The target is a bacterial DUF7508 domain-containing protein: MSIRLDKEWSPLSDSERLPAQLGVFELGDHRGQILQVGYAGGRSQFGLRGAVAEAAQGLAAADRFRVEVTTAYLTRYRELLMAYVEDHGALPPANAPEPSLGRLTRG

The starting antibody Fv, numbered sequentially along each chain: VH: QVQLVQSGAEVKKPGASVKVSCKAFGYTSDNYVIHWVRQAPGQGLEWVGWIAMNLGMTRYAQKFQGRVTMTRDTSISTAYMELSRLRSDDTAVYYCARVEVVNLVPILLYWGQGTMVTVSS VL: DIQMTQSPSSVSASVGDRVTIACQASQSIGTSLNWYQQRPGKAPQLLIYKASSLASGVPSRFSGSGSGTDFTLTINSLQPEDFATYYCQQSYTSSRTFGGGTKLEIK

The predicted pose of the binder on its target:
């Protein structure tokens, strides 16, 4: 069983059709490089659809997405981050925000 | 702006251990990775390993596997590197560096001032 | 680990000269290569990232090129402040390995 999210990418325009379900997501650029790992938990309005839409609005390079529906979204989110850090020695670009005046990006 | 401040110089005997600290200042989450890089006198930069602050994950260069331990205390935004069974060729300046994103590329952008560790009999 | 080989190990040059420094990776790393400048007694400073992008505040006399295994740093019209040691560093893997360095000395 792969810890990675081994699914085909969907074009970002398809995110409007995502169901309001719990799970994890990855946003990618036009080359399929992961820009952000995120999740939709019990407090996420509109589930994955809302979470993906919100994340993409903040990320001009976002071109595509992929998701996994799961109630174990916090565990899967952490696993996806761990896999990325193992590969890159860094968090995904949008998960490693620049310092600001007490503000943190969602992630 | 992020600033990394390291602990002071150390003088050690062969066989001892040293623990160097690296404190991050600024309005930051713990969503970052600290790399450790050393430089022996008159020599080049040598990568030692990294620690992911929020995840607690580490990766060490093969040369240091079994002798280096990297830890952190996120409540005080501090990373630590401990090197054991010191020998004279461990004499070096030890740097911490924080990965930051520049145009969506993760880069070793902020560096600490360095900590001189001298190992002599 | 990916080995990085820099050449030459040192260069003697005069103010106004053009200098080229080479860096070779033991395997293809795409454009995942950075250049750092280090002055004596100081921590390294980012000069160029992603093979050819100048870091903020870096003068245009510095340029980087290459992809795959072969990379070049060029300094046009050397200035007195450019006499320092230069390191390439691969960022293709989580291990951030460095080249051996090139010391640029005043003739």
């Amino acid at each position: 069983m792969s810890i990675r999210l081994d699914k085909e990418w969907s074009p970002l325009s398809d995110s409007e059709r995502l169901p309001a379900q719990l799970g994890v997501f990855e946003l990618g650029d036009h080359r399929g490089q992961i820009l952000q790992v995120g999740y939709a938990g019990g407090r996420s309005q509109f589930g994955l659809r809302g979470a993906v839409a919100e994340a993409a609005q903040g990320l001009a390079a976002a071109d595509r997405f992929r998701v996994e529906v799961t109630t174990a979204y916090l565990t899967r989110y952490r696993e996806l981050l761990m896999a990325y850090v193992e590969d890159h020695g860094a968090l995904p670009p949008a998960n490693a925000p620049e310092p600001s005046l007490g503000r943190l990006t969602r992630g | 702006q992020v600033q990394l401040v390291q602990s002071g110089a150390e003088v050690k005997k062969p066989g001892a251990s040293v623990k160097v600290s690296c404190k991050a200042f600024g309005y930051t989450s713990d969503n970052y990775v600290i790399h450790w890089v050393r430089q022996a006198p008159g020599q080049g930069l040598e990568w030692v390993g990294w620690i992911a602050m929020n995840l607690g994950m580490t990766r060490y260069a093969q040369k240091f596997q079994g002798r280096v331990t990297m830890t952190r205390d996120t409540s005080i935004s501090t990373a630590y590197m401990e090197l054991s069974r010191l020998r004279s060729d461990d004499t070096a300046v030890y740097y911490c560096a924080r990965v930051e994103v520049v145009n969506l590329v993760p880069i070793l952008l902020y560096w600490g001032q360095g900590t001189m560790v001298t190992v002599s009999s | 680990d990916i080995q990085m080989t820099q050449s030459p190990s040192s260069v003697s040059a005069s103010v106004g000269d053009r200098v080229t420094i080479a860096c070779q990776a033991s395997q293809s790393i795409g454009t995942s290569l950075n250049w750092y400048q280090q002055r004596p007694g100081k921590a390294p400073q980012l000069l160029i990232y992603k093979a050819s992008s100048l870091a903020s505040g870096v003068p245009s006399r510095f340029s980087g090129s290459g992809s795959g295994t072969d990379f070049t740093l060029t300094i046009n019209s050397l200035q007195p402040e450019d006499f320092a040691t230069y390191y390439c560093q691969q960022s293709y893997t989580s291990s951030r390995t460095f080249g051996g360095g090139t010391k640029l000395e005043i003739k």

All structures and binding effects here are computed predictions, and none was measured in a laboratory.

True or false: heavy-chain V33G + L55W strengthens predicted binding. False; it gets far weaker, and the starting design remains the incumbent, the best so far. Heavy-chain V33 rests against target G89 and A90, while L55 nestles among the target's helical R78, L81, M82 and V85, its backbone hydrogen-bonded to R78. The variant cannot be placed reliably. Glycine may leave a gap and tryptophan may crowd the helix, but their effects cannot be separated.

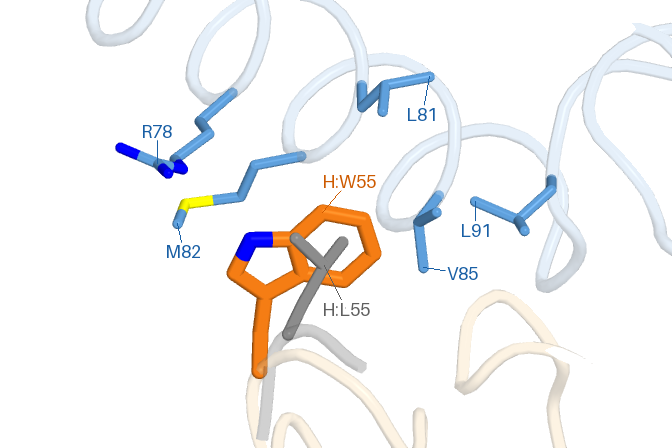
Heavy-chain L55W beside target R78, L81, M82 and V85, with the old side chain gray, the new one orange and target residues blue. Each close-up shows one of several predicted models, with close polar atoms joined by dashes; a bond that most other predictions lack is treated as absent in the text.

Is heavy-chain S29T + light-chain S94T a good or bad idea for binding? A bad idea; predicted binding drops sharply, leaving no dependable pose. Heavy-chain S29 only grazes target P97, but light-chain S94 hydrogen-bonds to the backbones of target E86 and D87 and lies against H88. Threonine keeps the hydroxyl, so its extra methyl may not fit this close contact, though either change could be responsible.

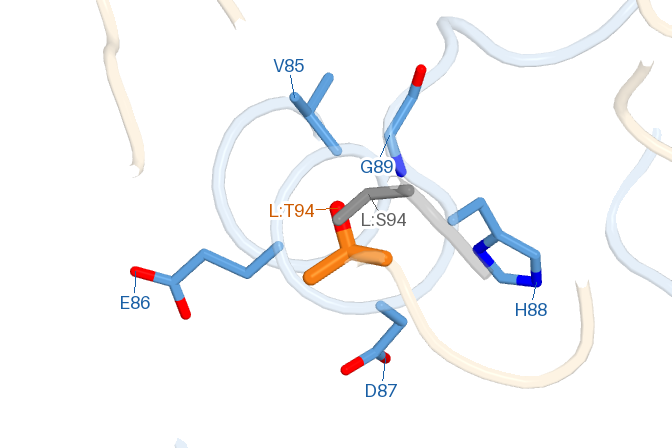
Light-chain S94T beside target E86, D87 and H88.

Would heavy-chain W50N bind any differently from the incumbent? Yes, far more weakly in the prediction. This CDR-H2 tryptophan covers target V85, E86 and G89. Small, polar asparagine probably cannot replace that broad surface, and no convincing complex emerges.

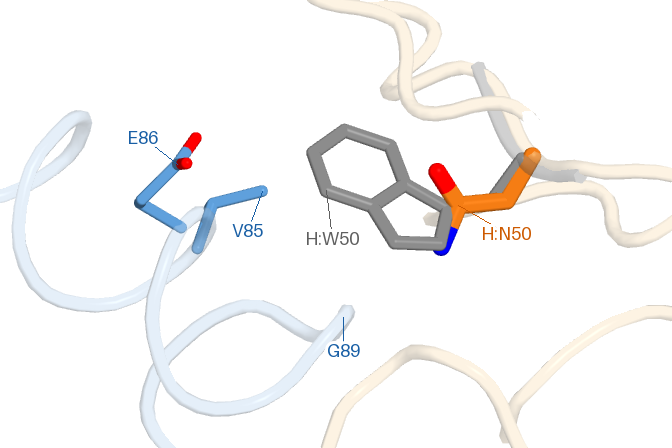
Heavy-chain W50N laid onto the earlier pose, with target V85, E86 and G89.

Does heavy-chain V101L damage the interface? Yes, predicted binding suffers greatly. Valine in CDR-H3 sits against target P93, whereas leucine's contacts are uncertain. Both are hydrophobic, so the trouble may lie in leucine's greater length and different branching.

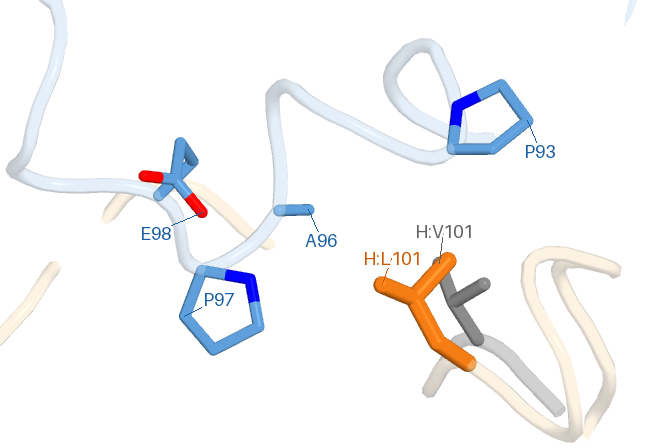
Heavy-chain V101L near target P93, A96, P97 and E98.

True or false: heavy-chain Y27H + V99I improves modelled binding. False; it becomes much weaker. Heavy-chain Y27 brushes target P99, and V99 just reaches target G89 and A90. The variant has no trustworthy pose, and such faint contacts do not explain so large a loss.

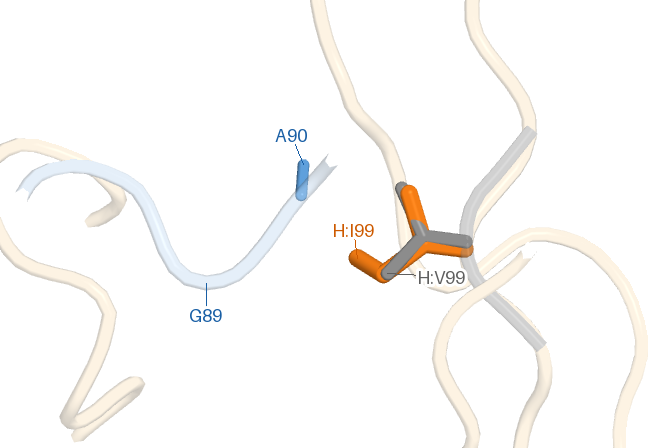
Heavy-chain V99I laid onto the earlier pose, with target G89 and A90.

Heavy-chain L55D + L104F: good idea or bad? Bad; computed affinity falls steeply, with no settled pose. Aspartate puts a charge where leucine met target L81, M82 and V85, a burial cost that nearby R78 may not repay. Phenylalanine also enlarges the CDR-H3 side chain resting on target P93, so neither change can be blamed alone.

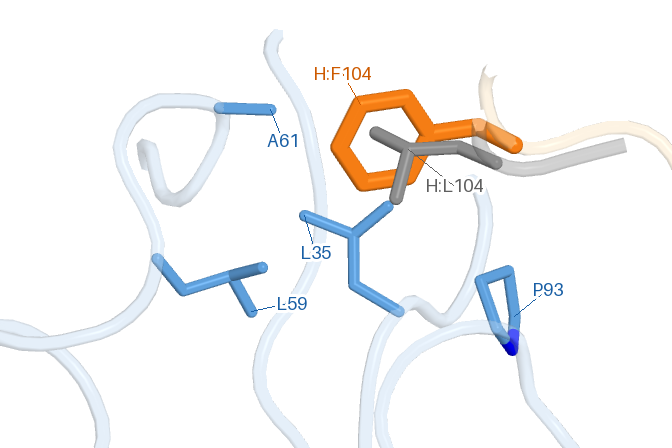
Heavy-chain L104F near target L35, L59, A61 and P93.

Would heavy-chain R59H make any difference to binding? Yes, it is predicted to be far weaker. Arginine in CDR-H2 forms a salt bridge with target E86. Histidine is shorter and mostly uncharged, so it probably cannot sustain that pairing, although its placement is unresolved.

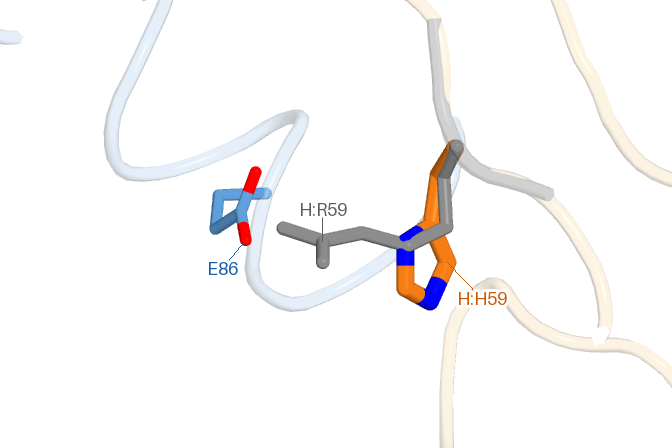
Heavy-chain R59H laid onto the earlier pose, with target E86.

Can you tell whether heavy-chain W50K harms the interface? It does; expected binding suffers badly, and the model finds no reliable fit. Lysine could in principle pair with target E86, but its slender chain is unlikely to cover V85 and G89 as tryptophan does. Together with the asparagine variant, this suggests that the large ring matters.

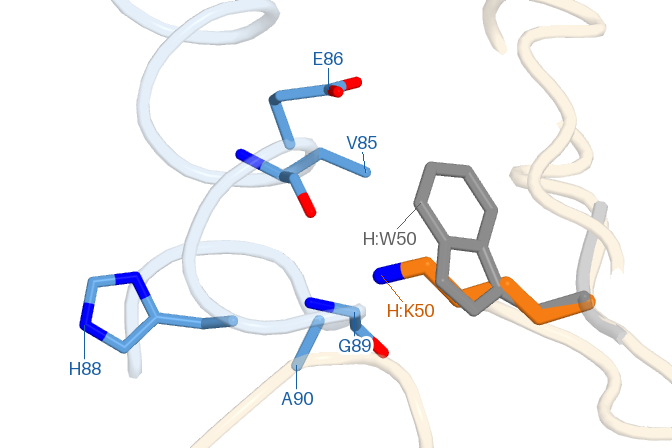
Heavy-chain W50K laid onto the earlier pose, with target V85, E86 and G89.

True or false: heavy-chain V33W tightens predicted binding. False; it weakens greatly, and the pose becomes uncertain. Target G89 and A90 have minimal side chains, letting this CDR-H1 valine approach their loop closely. Tryptophan is probably too bulky for that space.

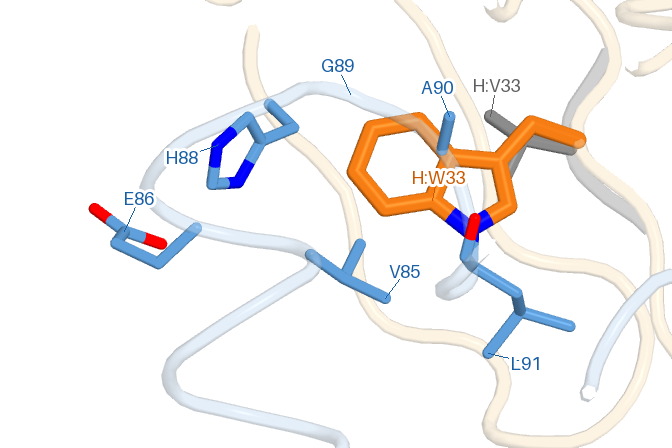
Heavy-chain V33W laid onto the earlier pose, with target G89, A90 and L91.

Is heavy-chain R59N a good or bad idea? Bad; modelled binding drops a long way, with no credible pose. Short, neutral asparagine cannot reproduce arginine's salt bridge to target E86. As with histidine, lost charge and reach are the likely cause.

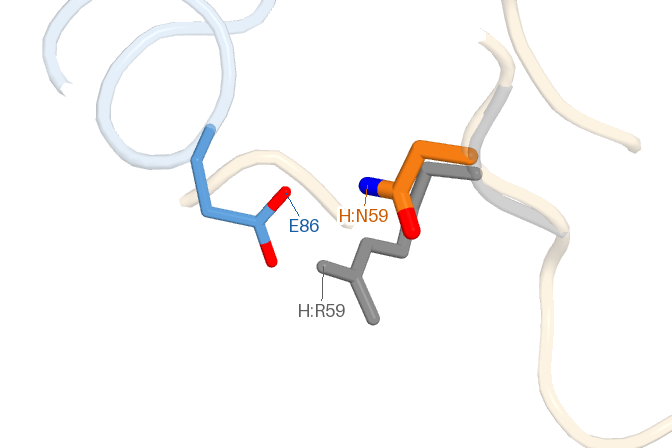
Heavy-chain R59N laid onto the earlier pose, with target E86.

Would heavy-chain I107V + light-chain A55L bind differently from the incumbent? Yes, more strongly by prediction, and this variant becomes the incumbent. Neither position, in CDR-H3 and CDR-L2 respectively, holds a steady target contact before or after. Elsewhere, heavy-chain Y27 now settles against target E98 and P99. The pair may act indirectly by adjusting how the loops sit.

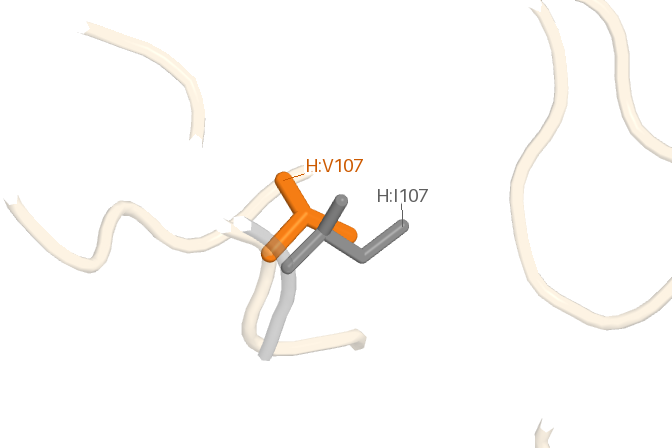
Heavy-chain I107V, with no target residue close enough to be drawn.

Does heavy-chain N31A + light-chain S95V damage the interface? No, it benefits predicted binding, and both changes join the incumbent. Asparagine in CDR-H1 leaned on target L91, whereas alanine only skims L91, N95, A96 and P97. Light-chain position 95 makes no lasting contact either way, and heavy-chain Y27 loses its packing against target P99. These contacts do not explain the gain.

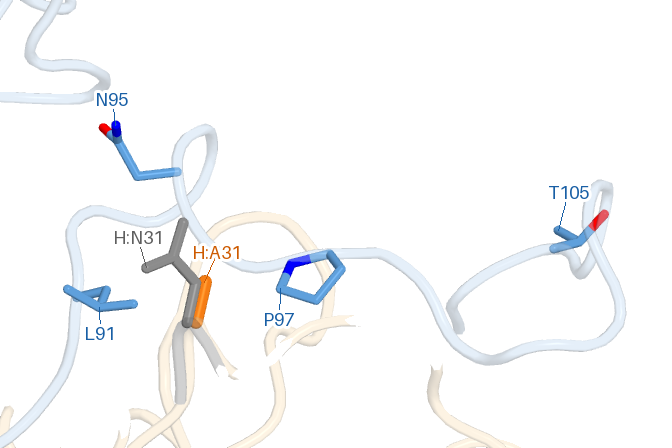
Heavy-chain N31A near target L91, N95 and P97.

True or false: heavy-chain R98S strengthens computed binding. True, it improves, and the change is carried forward. Arginine at the base of CDR-H3 only grazed target P97, and serine has no steady contact. The pose shifts, however: heavy-chain L104 moves from target P93 to Q33, and heavy-chain P106 eases off target A90. Removing a long, charged side chain may let the loop sit more favorably.

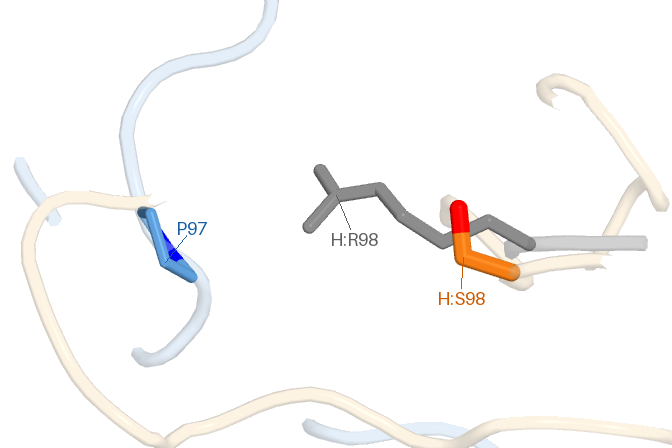
Heavy-chain R98S near target P97.

Heavy-chain N54A + P106R: good idea or bad for binding? Bad; predicted affinity falls far below the incumbent's. At position 54, faint contacts with target R78, L81 and L91 shrink to R78 alone. Where proline brushed target H88 and A90, arginine hydrogen-bonds to Y84 and presses against Y84, A90 and P93. The pose shifts, returning heavy-chain L104 from target Q33 to P93. Losing proline's rigidity may outweigh the new contacts, though N54A could also contribute.

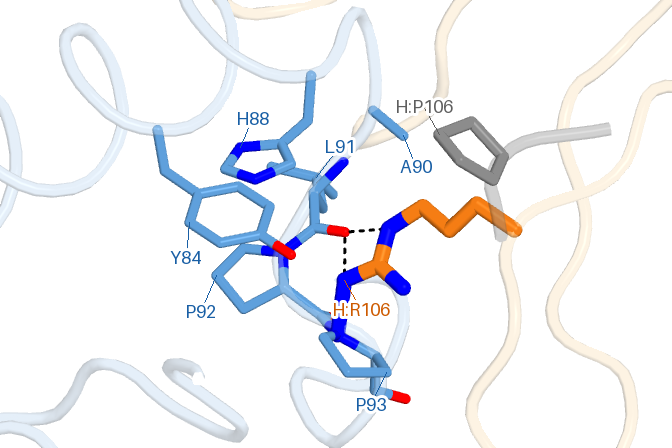
Heavy-chain P106R beside target Y84, H88, A90 and P93.

Would heavy-chain Y27N alter binding? Yes, it is predicted to weaken, so the incumbent stays. The CDR-H1 tyrosine lies against target P97, and aromatic rings generally pair well with proline. Asparagine keeps no steady contact, which plausibly explains the loss. The pose also moves, with heavy-chain L104 trading target Q33 for P93 and heavy-chain P106 settling back onto target A90.

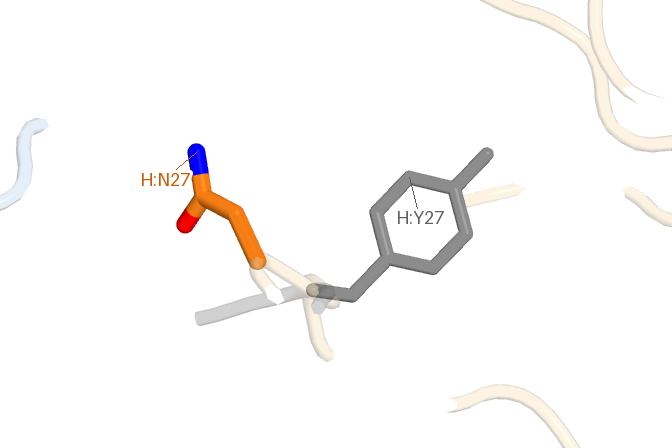
Heavy-chain Y27N, with the old binder laid onto the new pose and no target residue close enough to be drawn.

Can you tell whether heavy-chain S29Y + V101T hurts the interface? Yes, modelled binding suffers, and neither change is kept. Serine grazed target P97, and tyrosine adds only glancing contacts with P99 and R103. Threonine still meets target P93 but replaces a methyl with a hydroxyl, perhaps a poorer match for that nonpolar ring. In the shifted pose, heavy-chain Y27 loses target P97, heavy-chain L104 leaves target Q33 for P93, and heavy-chain P106 regains target A90. Either change could drive this.

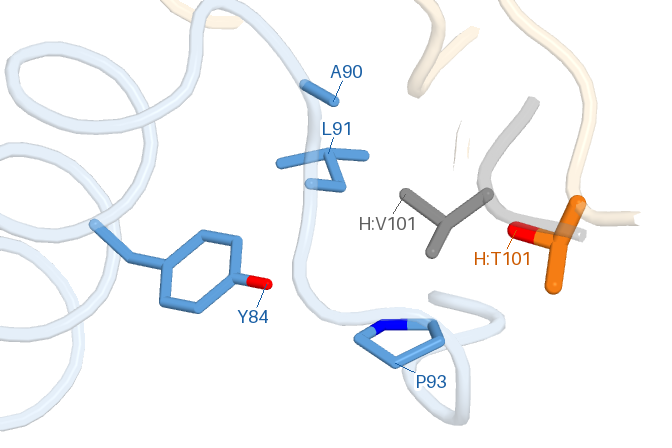
Heavy-chain V101T near target Y84, A90, L91 and P93.

The best design overall carries heavy-chain N31A + R98S + I107V and light-chain A55L + S95V. It is predicted to bind far better than the start, with a confidently modelled interface.

Its sequence: VH: QVQLVQSGAEVKKPGASVKVSCKAFGYTSDAYVIHWVRQAPGQGLEWVGWIAMNLGMTRYAQKFQGRVTMTRDTSISTAYMELSRLRSDDTAVYYCASVEVVNLVPVLLYWGQGTMVTVSS VL: DIQMTQSPSSVSASVGDRVTIACQASQSIGTSLNWYQQRPGKAPQLLIYKASSLLSGVPSRFSGSGSGTDFTLTINSLQPEDFATYYCQQSYTSVRTFGGGTKLEIK

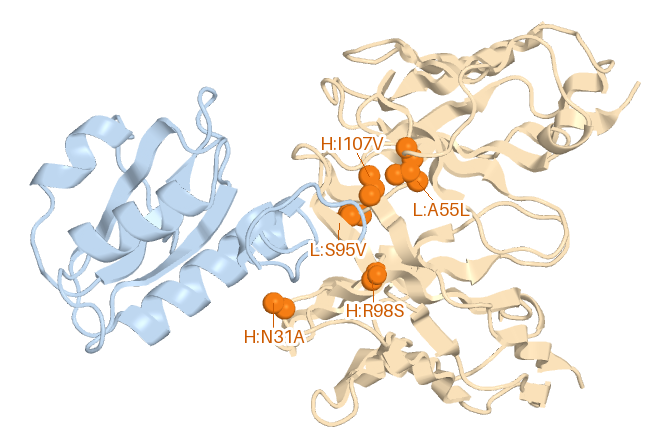
The final complex, with the target pale blue, the binder pale orange and side chains that differ from the start as orange spheres.

The predictions favor a binder that grips the target from R78 through A90. On the heavy chain, that means hydrophobic L55 and M57 against the helix, a broad aromatic W50 over target V85 and G89, and a long, positive R59 opposite target E86. Compact valines suit heavy-chain positions 33 and 99 by target A90, and position 101 by target P93. Heavy-chain H35 and light-chain S94 and R96 supply hydrogen bonds to the target backbone from E86 to G89.

Around this core, the favored pose sets heavy-chain Y27, E100 and L104 against target P97, P99 and Q33 respectively, with heavy-chain Y110 hydrogen-bonded to target S100. The predicted gains come from changes at the edge of the interface or away from it. The predictions argue against adding bulk at snug contacts, making hydrophobic contacts polar, giving up the salt bridge, or assuming that more contacts mean tighter binding.